The starting design was a 126-residue nanobody, modelled with its CDR2 and CDR3 against the target, a hypothetical protein from Lactobacillales (or possibly one domain of it).

Target sequence: MFVIKKDLMKLGFSSWQAMMLVKQAKAKLASQGLTWYESKGLGRVPLETVEEILGVKIDEADLMGEEVVEHA

Starting design: EVQLVESGGGVVQPGGSLRLSCAASGFTLNDYDMYWYRQAAGIERELIASILYTNAKLYVDSVKGRFTISRDNSENTMYLQMNSLRAEDTGLYYCAKDRGRDVNYIFGLPENMGVWGQGTLVTVSS

The predicted pose of the binder on its target:
Amino acid sequence: MFVIKKDLMKLGFSSWQAMMLVKQAKAKLASQGLTWYESKGLGRVPLETVEEILGVKIDEADLMGEEVVEHA
Amino acid sequence: EVQLVESGGGVVQPGGSLRLSCAASGFTLNDYDMYWYRQAAGIERELIASILYTNAKLYVDSVKGRFTISRDNSENTMYLQMNSLRAEDTGLYYCAKDRGRDVNYIFGLPENMGVWGQGTLVTVSS
Repeated sequence: MFVIKKDLMKLGFSSWQAMMLVKQAKAKLASQGLTWYESKGLGRVPLETVEEILGVKIDEADLMGEEVVEHA
Repeated sequence: EVQLVESGGGVVQPGGSLRLSCAASGFTLNDYDMYWYRQAAGIERELIASILYTNAKLYVDSVKGRFTISRDNSENTMYLQMNSLRAEDTGLYYCAKDRGRDVNYIFGLPENMGVWGQGTLVTVSS
């Protein structure tokens, strides 16, 4: 599963926290040889990488969550 | 006055279960990111779980699948259900309220918490 800054903010992180998490995830993946993550235009990162940086696990249901229910 | 009061700690055998409560007063618990920390003897407090104001739930890997964080708006109380307890889970368990969303801070650092409870002791021993 992949996430962008907006997804992390919707989960509950601040704009600054979400920005830093995406930036750190890109740097980590680039250091592992996935050099397309050096691109400034790429803001989409694997959730697993964000979890590794945070030191916690995120439930994917929370990323997709409540807005679907609200339309019911 | 803003307060957090933990309860539900005790002595339990390995593999046992406990349910901790964190009763909040002076604020609406659901408006804030809330956290559970634990502190074993001789080490600093460590984050174990968080429930964000959006109801998103975060766990460190060592407790994921064994611990469940939740909250109840009508009682203004957060809970931690702890199953499959291990000796290494022994410690003083604290709940904490974040300082607020106006501050740029690194997620989960204890110095960014606005209010702490007094702690409740959990002992896992045979």

Residues are numbered sequentially along each chain, not by an antibody scheme. In CDR2, Leu52, Tyr53, Thr54 and Ala56 gathered around target Leu11 and Gly12, while Leu58 and Tyr59 ran alongside the target loop from Val56 to Ile58. Framework residues Asp61 and Lys64 met target Lys57, and CDR3 reached target Gly12, Phe13, Trp16, Gln17 and Leu54. All structures and outcomes described here were computed, and none was measured in an assay.

The first candidate combined Thr54→Trp and Ala56→Lys in CDR2. Thr54 had rested on target Leu11 and hydrogen-bonded to its backbone, while Ala56 lay against target Leu11 and Asp62. Predicted binding after these mutations was greatly reduced. No reliable pose emerged; the larger side chains may have crowded the surface around Leu11, but neither could be blamed individually.

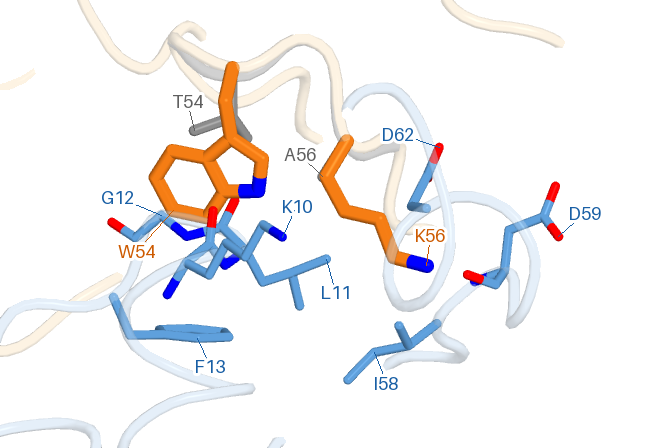
Thr54→Trp and Ala56→Lys laid onto the earlier pose, with old side chains gray, new ones orange, and target residues including Leu11 and Asp62 blue. Only one of the repeated predictions is pictured each time, with dashes for its possible hydrogen bonds; only those that persist from model to model count as bonds in the text.

Leu58→Phe altered a CDR2 residue packed against target Val56 and Ile58. With phenylalanine in place, the binder was predicted to bind far worse. It could not be placed with confidence, perhaps because a rigid ring fitted this aliphatic patch less well than leucine.

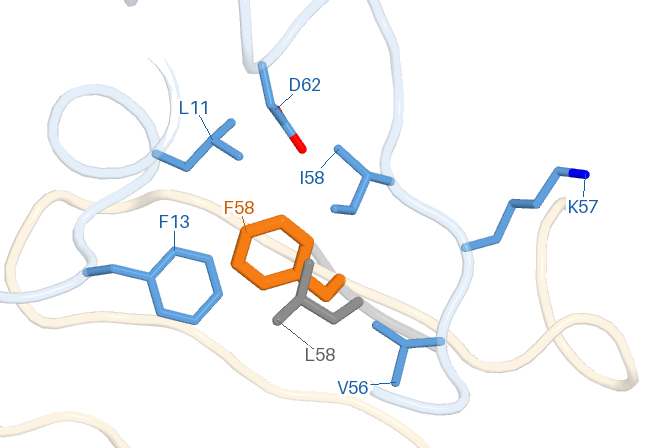
Leu58→Phe with target Val56, Lys57 and Ile58.

In CDR3, Arg101→Tyr replaced a residue hydrogen-bonded to the backbone of target Gly12. The mutation hurt modelled binding badly and left the pose uncertain. Tyrosine presumably could not reproduce the reach of arginine toward a backbone carbonyl.

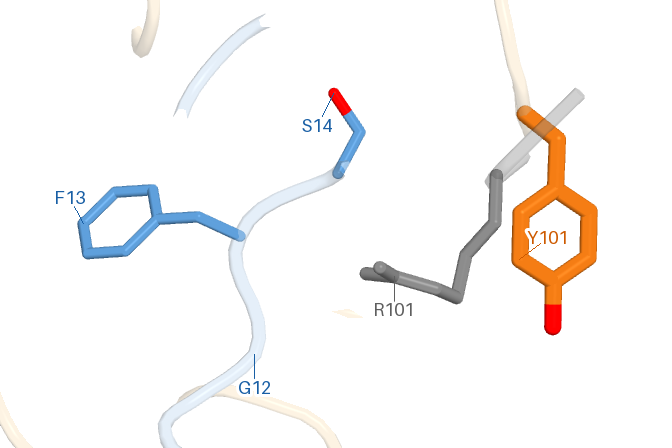
Arg101→Tyr laid onto the earlier pose, beside target Gly12, Phe13 and Ser14.

The next candidate paired Tyr105→Arg with Ile106→Pro in CDR3. Tyr105 had bonded through its backbone to target Gln17, whereas Ile106 only grazed target Trp16 and Gln17. This variant was expected to bind more tightly than the starting design and became the incumbent. Arg105 kept the backbone bond, and Pro106 packed against Trp16. Proline sits well on aromatic rings and may also have stiffened the loop, although this comparison did not separate the mutations.

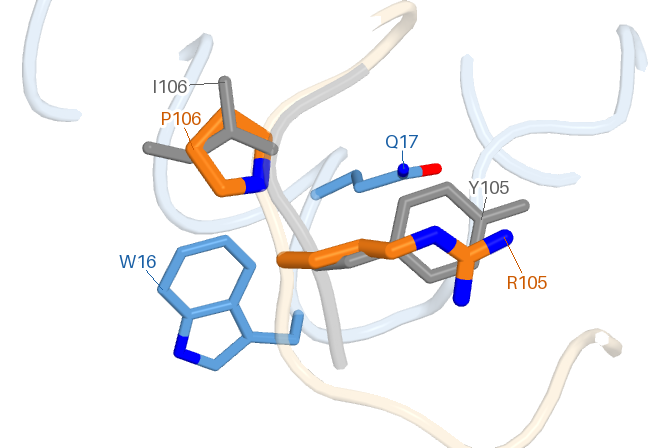
Tyr105→Arg and Ile106→Pro with target Trp16 and Gln17.

Asn55→Gly removed a CDR2 side chain at a position in marginal contact with target Asp62. Predicted binding improved, and the glycine was carried forward. Its own contact remained marginal, but binder Leu52 gained packing against target Phe13. Glycine permits unusual backbone angles, which may have let CDR2 settle more favorably.

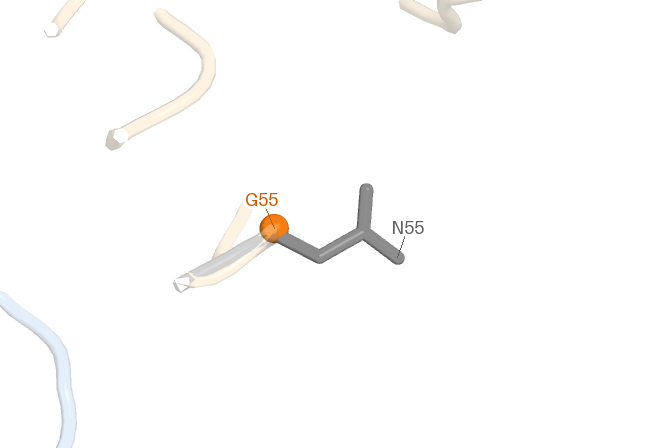
Asn55→Gly, with no target residue near enough to be drawn.

Arg101→Tyr was then tried on this incumbent, where the arginine still bonded to target Gly12. With tyrosine in place, computed binding was again far worse. The pose was once more unresolved, suggesting that the intervening mutations had not eased the need for arginine.

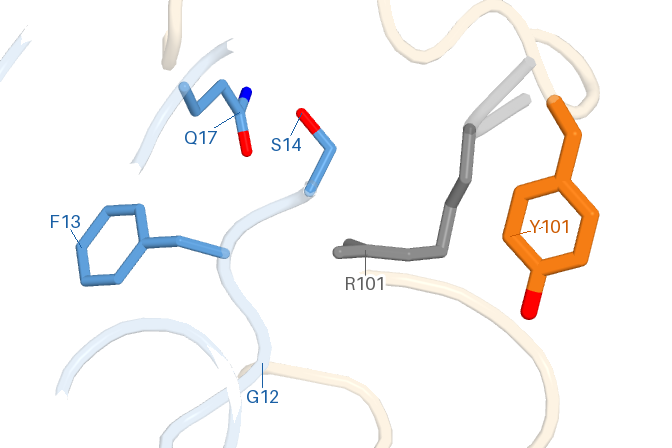
Arg101→Tyr with target Gly12, Phe13, Ser14 and Gln17.

Asn104→Pro changed a CDR3 residue lying against target Trp16. It made little difference to predicted binding, and the incumbent was retained. Proline preserved the contact, and binder Arg101 additionally touched target Ser14, so the asparagine amide appeared dispensable.

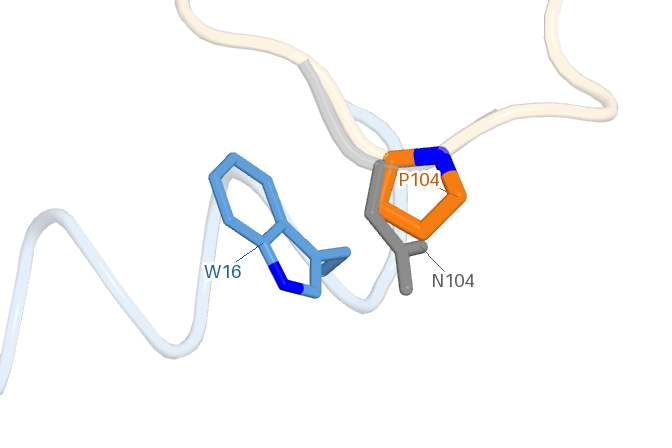
Asn104→Pro with target Trp16.

Ala56→Ile enlarged the CDR2 residue that met target Leu11 and Asp62. The variant was expected to bind far less tightly than the incumbent. As with the earlier pair containing Lys56, no dependable pose was found, consistent with room for only a small side chain.

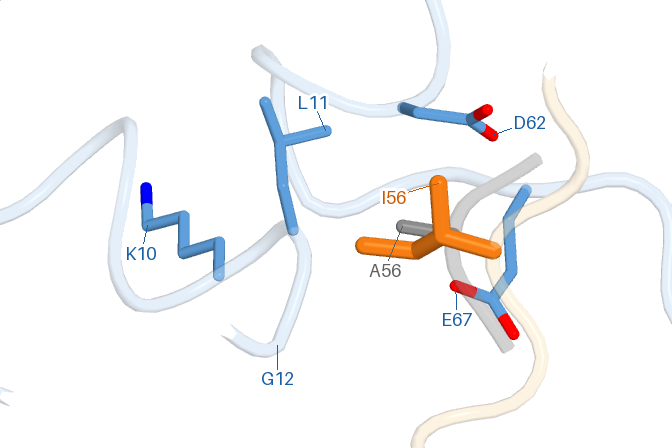
Ala56→Ile with target Lys10, Leu11 and Asp62.

Arg101→Ser put a short polar residue in place of the hydrogen-bond partner of target Gly12. Modelled binding fell sharply. Ser101 merely brushed target Ser14 and was probably too short to reach Gly12; added packing of binder Leu52 against target Leu11 did not compensate.

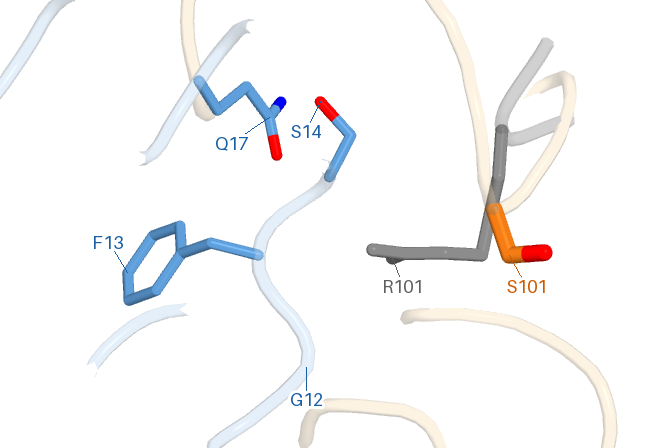
Arg101→Ser with target Gly12, Phe13, Ser14 and Gln17.

Arg101→Gly and Asn104→Tyr together altered the residues contacting target Gly12 and Trp16, respectively. With both in place, the binder was predicted to bind far worse. Tyr104 still lay against Trp16 and binder Leu52 reached target Leu11, but Gly101 made no lasting contact. The missing Gly12 bond was a plausible cause, though the pair left the role of tyrosine open.

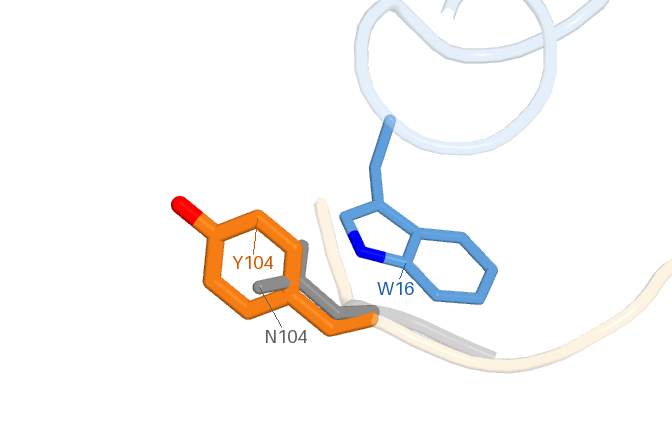
Asn104→Tyr with target Trp16.

Arg101→Gly alone removed the side chain bonded to target Gly12 while leaving binder Asn104 intact. It severely impaired computed binding. Gly101 held no stable contact, and although binder Leu52 gained target Leu11, binder Phe107 lost its packing against target Val56. Losing arginine was therefore sufficient for a large penalty, probably because it anchored CDR3 in a way that glycine, serine and tyrosine could not.

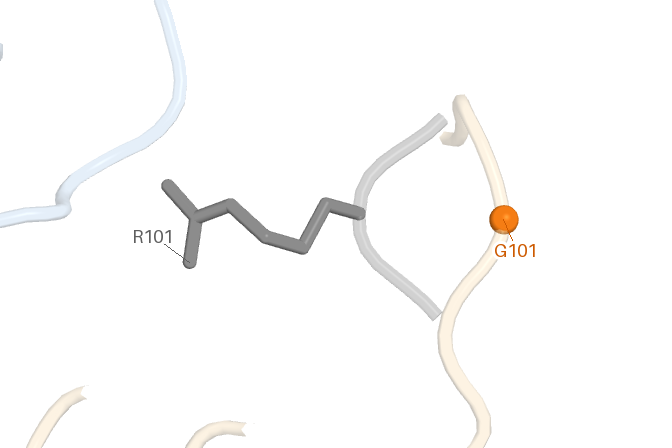
Arg101→Gly, with the old binder laid onto the new pose and no target residue close enough to show.

Another candidate joined Tyr59→Asn in CDR2 with Asn104→Ser in CDR3. Tyr59 had shared a backbone-to-backbone hydrogen bond with target Lys57, and Asn104 had touched target Trp16. The variant was expected to bind much more weakly than the incumbent. Both contacts survived and binder Leu52 gained target Leu11, but binder Lys57 lost a backbone bond to target Asp59, and binder Phe107 parted from target Val56. The damage thus seemed indirect and could not be assigned to either mutation.

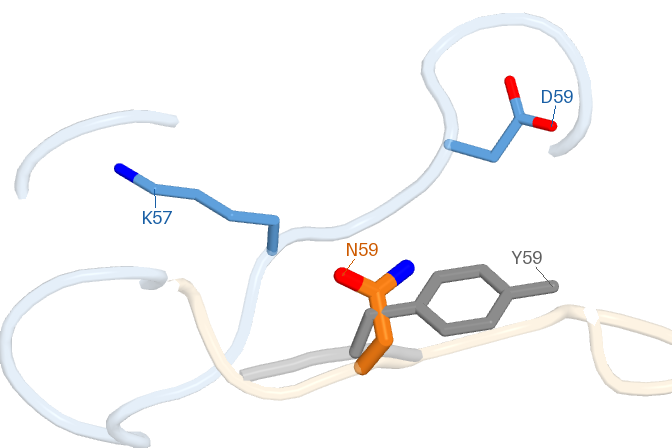
Tyr59→Asn with target Lys57 and Asp59.

Arg105→Tyr restored the starting residue at a position whose backbone bonded to target Gln17. Predicted binding improved, and this candidate became the incumbent. The bond persisted, and the backbone of binder Val103 gained another to target Ser14, so tyrosine may have favored a better loop conformation. By inference, the earlier paired gain probably owed more to Pro106 than to Arg105.

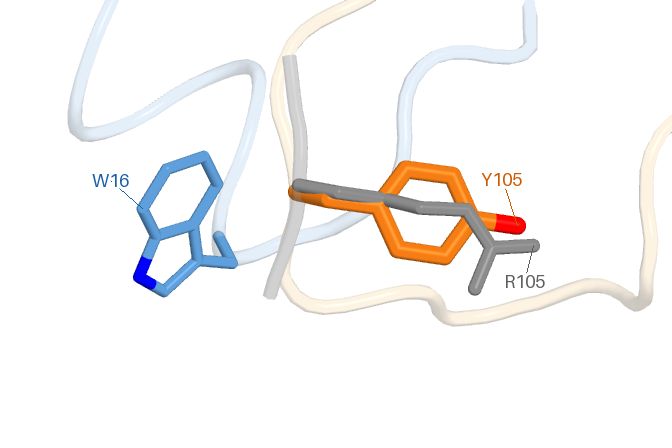
Arg105→Tyr with target Trp16.

Lys57→Ala and Tyr59→Leu were combined in CDR2. The backbone of binder Lys57 had bonded to target Asp59 and Asp62, and that of binder Tyr59 to target Lys57. With this pair in place, modelled binding was far worse. Leu59 kept its bond, but Ala57 only skimmed target Lys57 and Asp62; binder Phe107 again lost target Val56 as binder Leu52 gained target Leu11. The original side chains may have positioned the backbone, or the lysine charge may have suited the nearby aspartates.

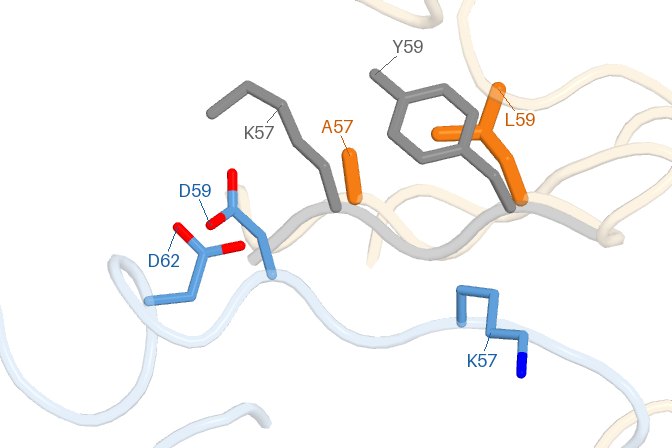
Binder mutations Lys57→Ala and Tyr59→Leu with target Lys57, Asp59 and Asp62.

Asn104→Val and Pro106→Val replaced two CDR3 residues resting on target Trp16. Together they hurt predicted binding greatly. Val104 stayed against Trp16, but Val106 had no persistent contact, and the backbone bonds from binder Val103 to target Ser14 and from binder Tyr105 to target Gln17 disappeared. This fitted a loop-shaping role for proline, although Val104 might also have contributed.

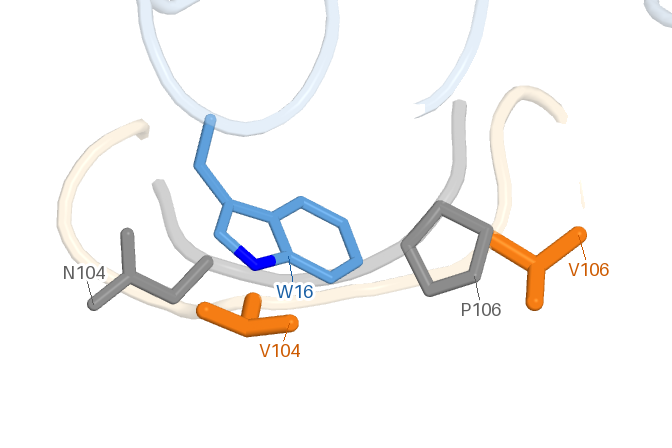
Asn104→Val and Pro106→Val with target Trp16.

Gly55→Asp added an acidic side chain where CDR2 lightly touched target Asp62. The variant was expected to bind far less tightly than the incumbent. Asp55 made no steady contact, binder Leu52 exchanged target Phe13 for Leu11, binder Lys57 lost its bond to target Asp59, and binder Phe107 lost target Val56. Charge repulsion was possible, but the advantage of glycine over both asparagine and aspartate suggested a backbone preference.

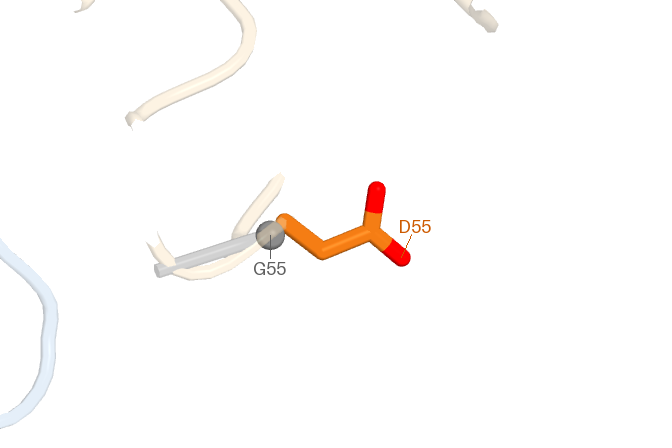
Gly55→Asp, with no target residue near enough to appear.

The best design overall was the incumbent produced by Arg105→Tyr. It differed from the start only by Asn55→Gly and Ile106→Pro, yet was predicted to bind far better, with an interface modelled at moderate confidence.

Final design: EVQLVESGGGVVQPGGSLRLSCAASGFTLNDYDMYWYRQAAGIERELIASILYTGAKLYVDSVKGRFTISRDNSENTMYLQMNSLRAEDTGLYYCAKDRGRDVNYPFGLPENMGVWGQGTLVTVSS

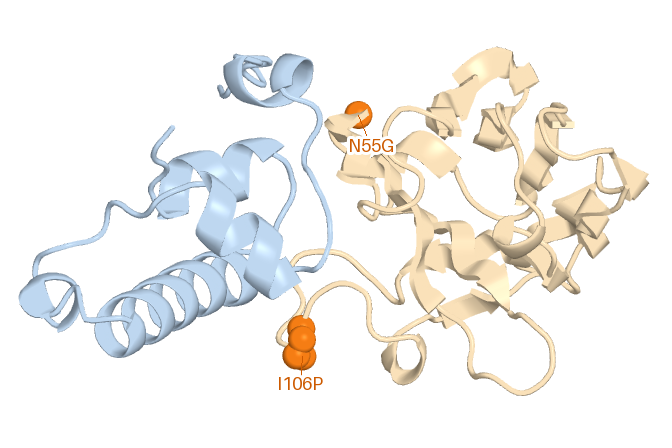
The final complex, with the target pale blue, the binder pale orange, and side chains that differ from the start as orange spheres.

Taken together, the predictions favored a compact CDR2 against target Leu11 to Phe13, with glycine at binder position 55, alanine at 56 and the hydrogen-bonding Thr54 retained. Along the target loop from Val56 to Asp59, they favored aliphatic leucine at binder position 58, flanked by the backbone bonds of Lys57 and Tyr59, whose side chains were tested only in paired mutations. In CDR3, the preferred arrangement placed Pro106 on target Trp16, the Tyr105 backbone at target Gln17, and aromatic Phe107 against target Phe13, Leu54 and Val56, while position 104 accepted asparagine or proline. Binder Arg101 outperformed every replacement tried, although its bond to target Gly12 was not among the final contacts. The changes to avoid, by these predictions, were added bulk at binder positions 55, 56 and 58, loss of Arg101, and substitutions that disturbed the backbone hydrogen bonds of either loop.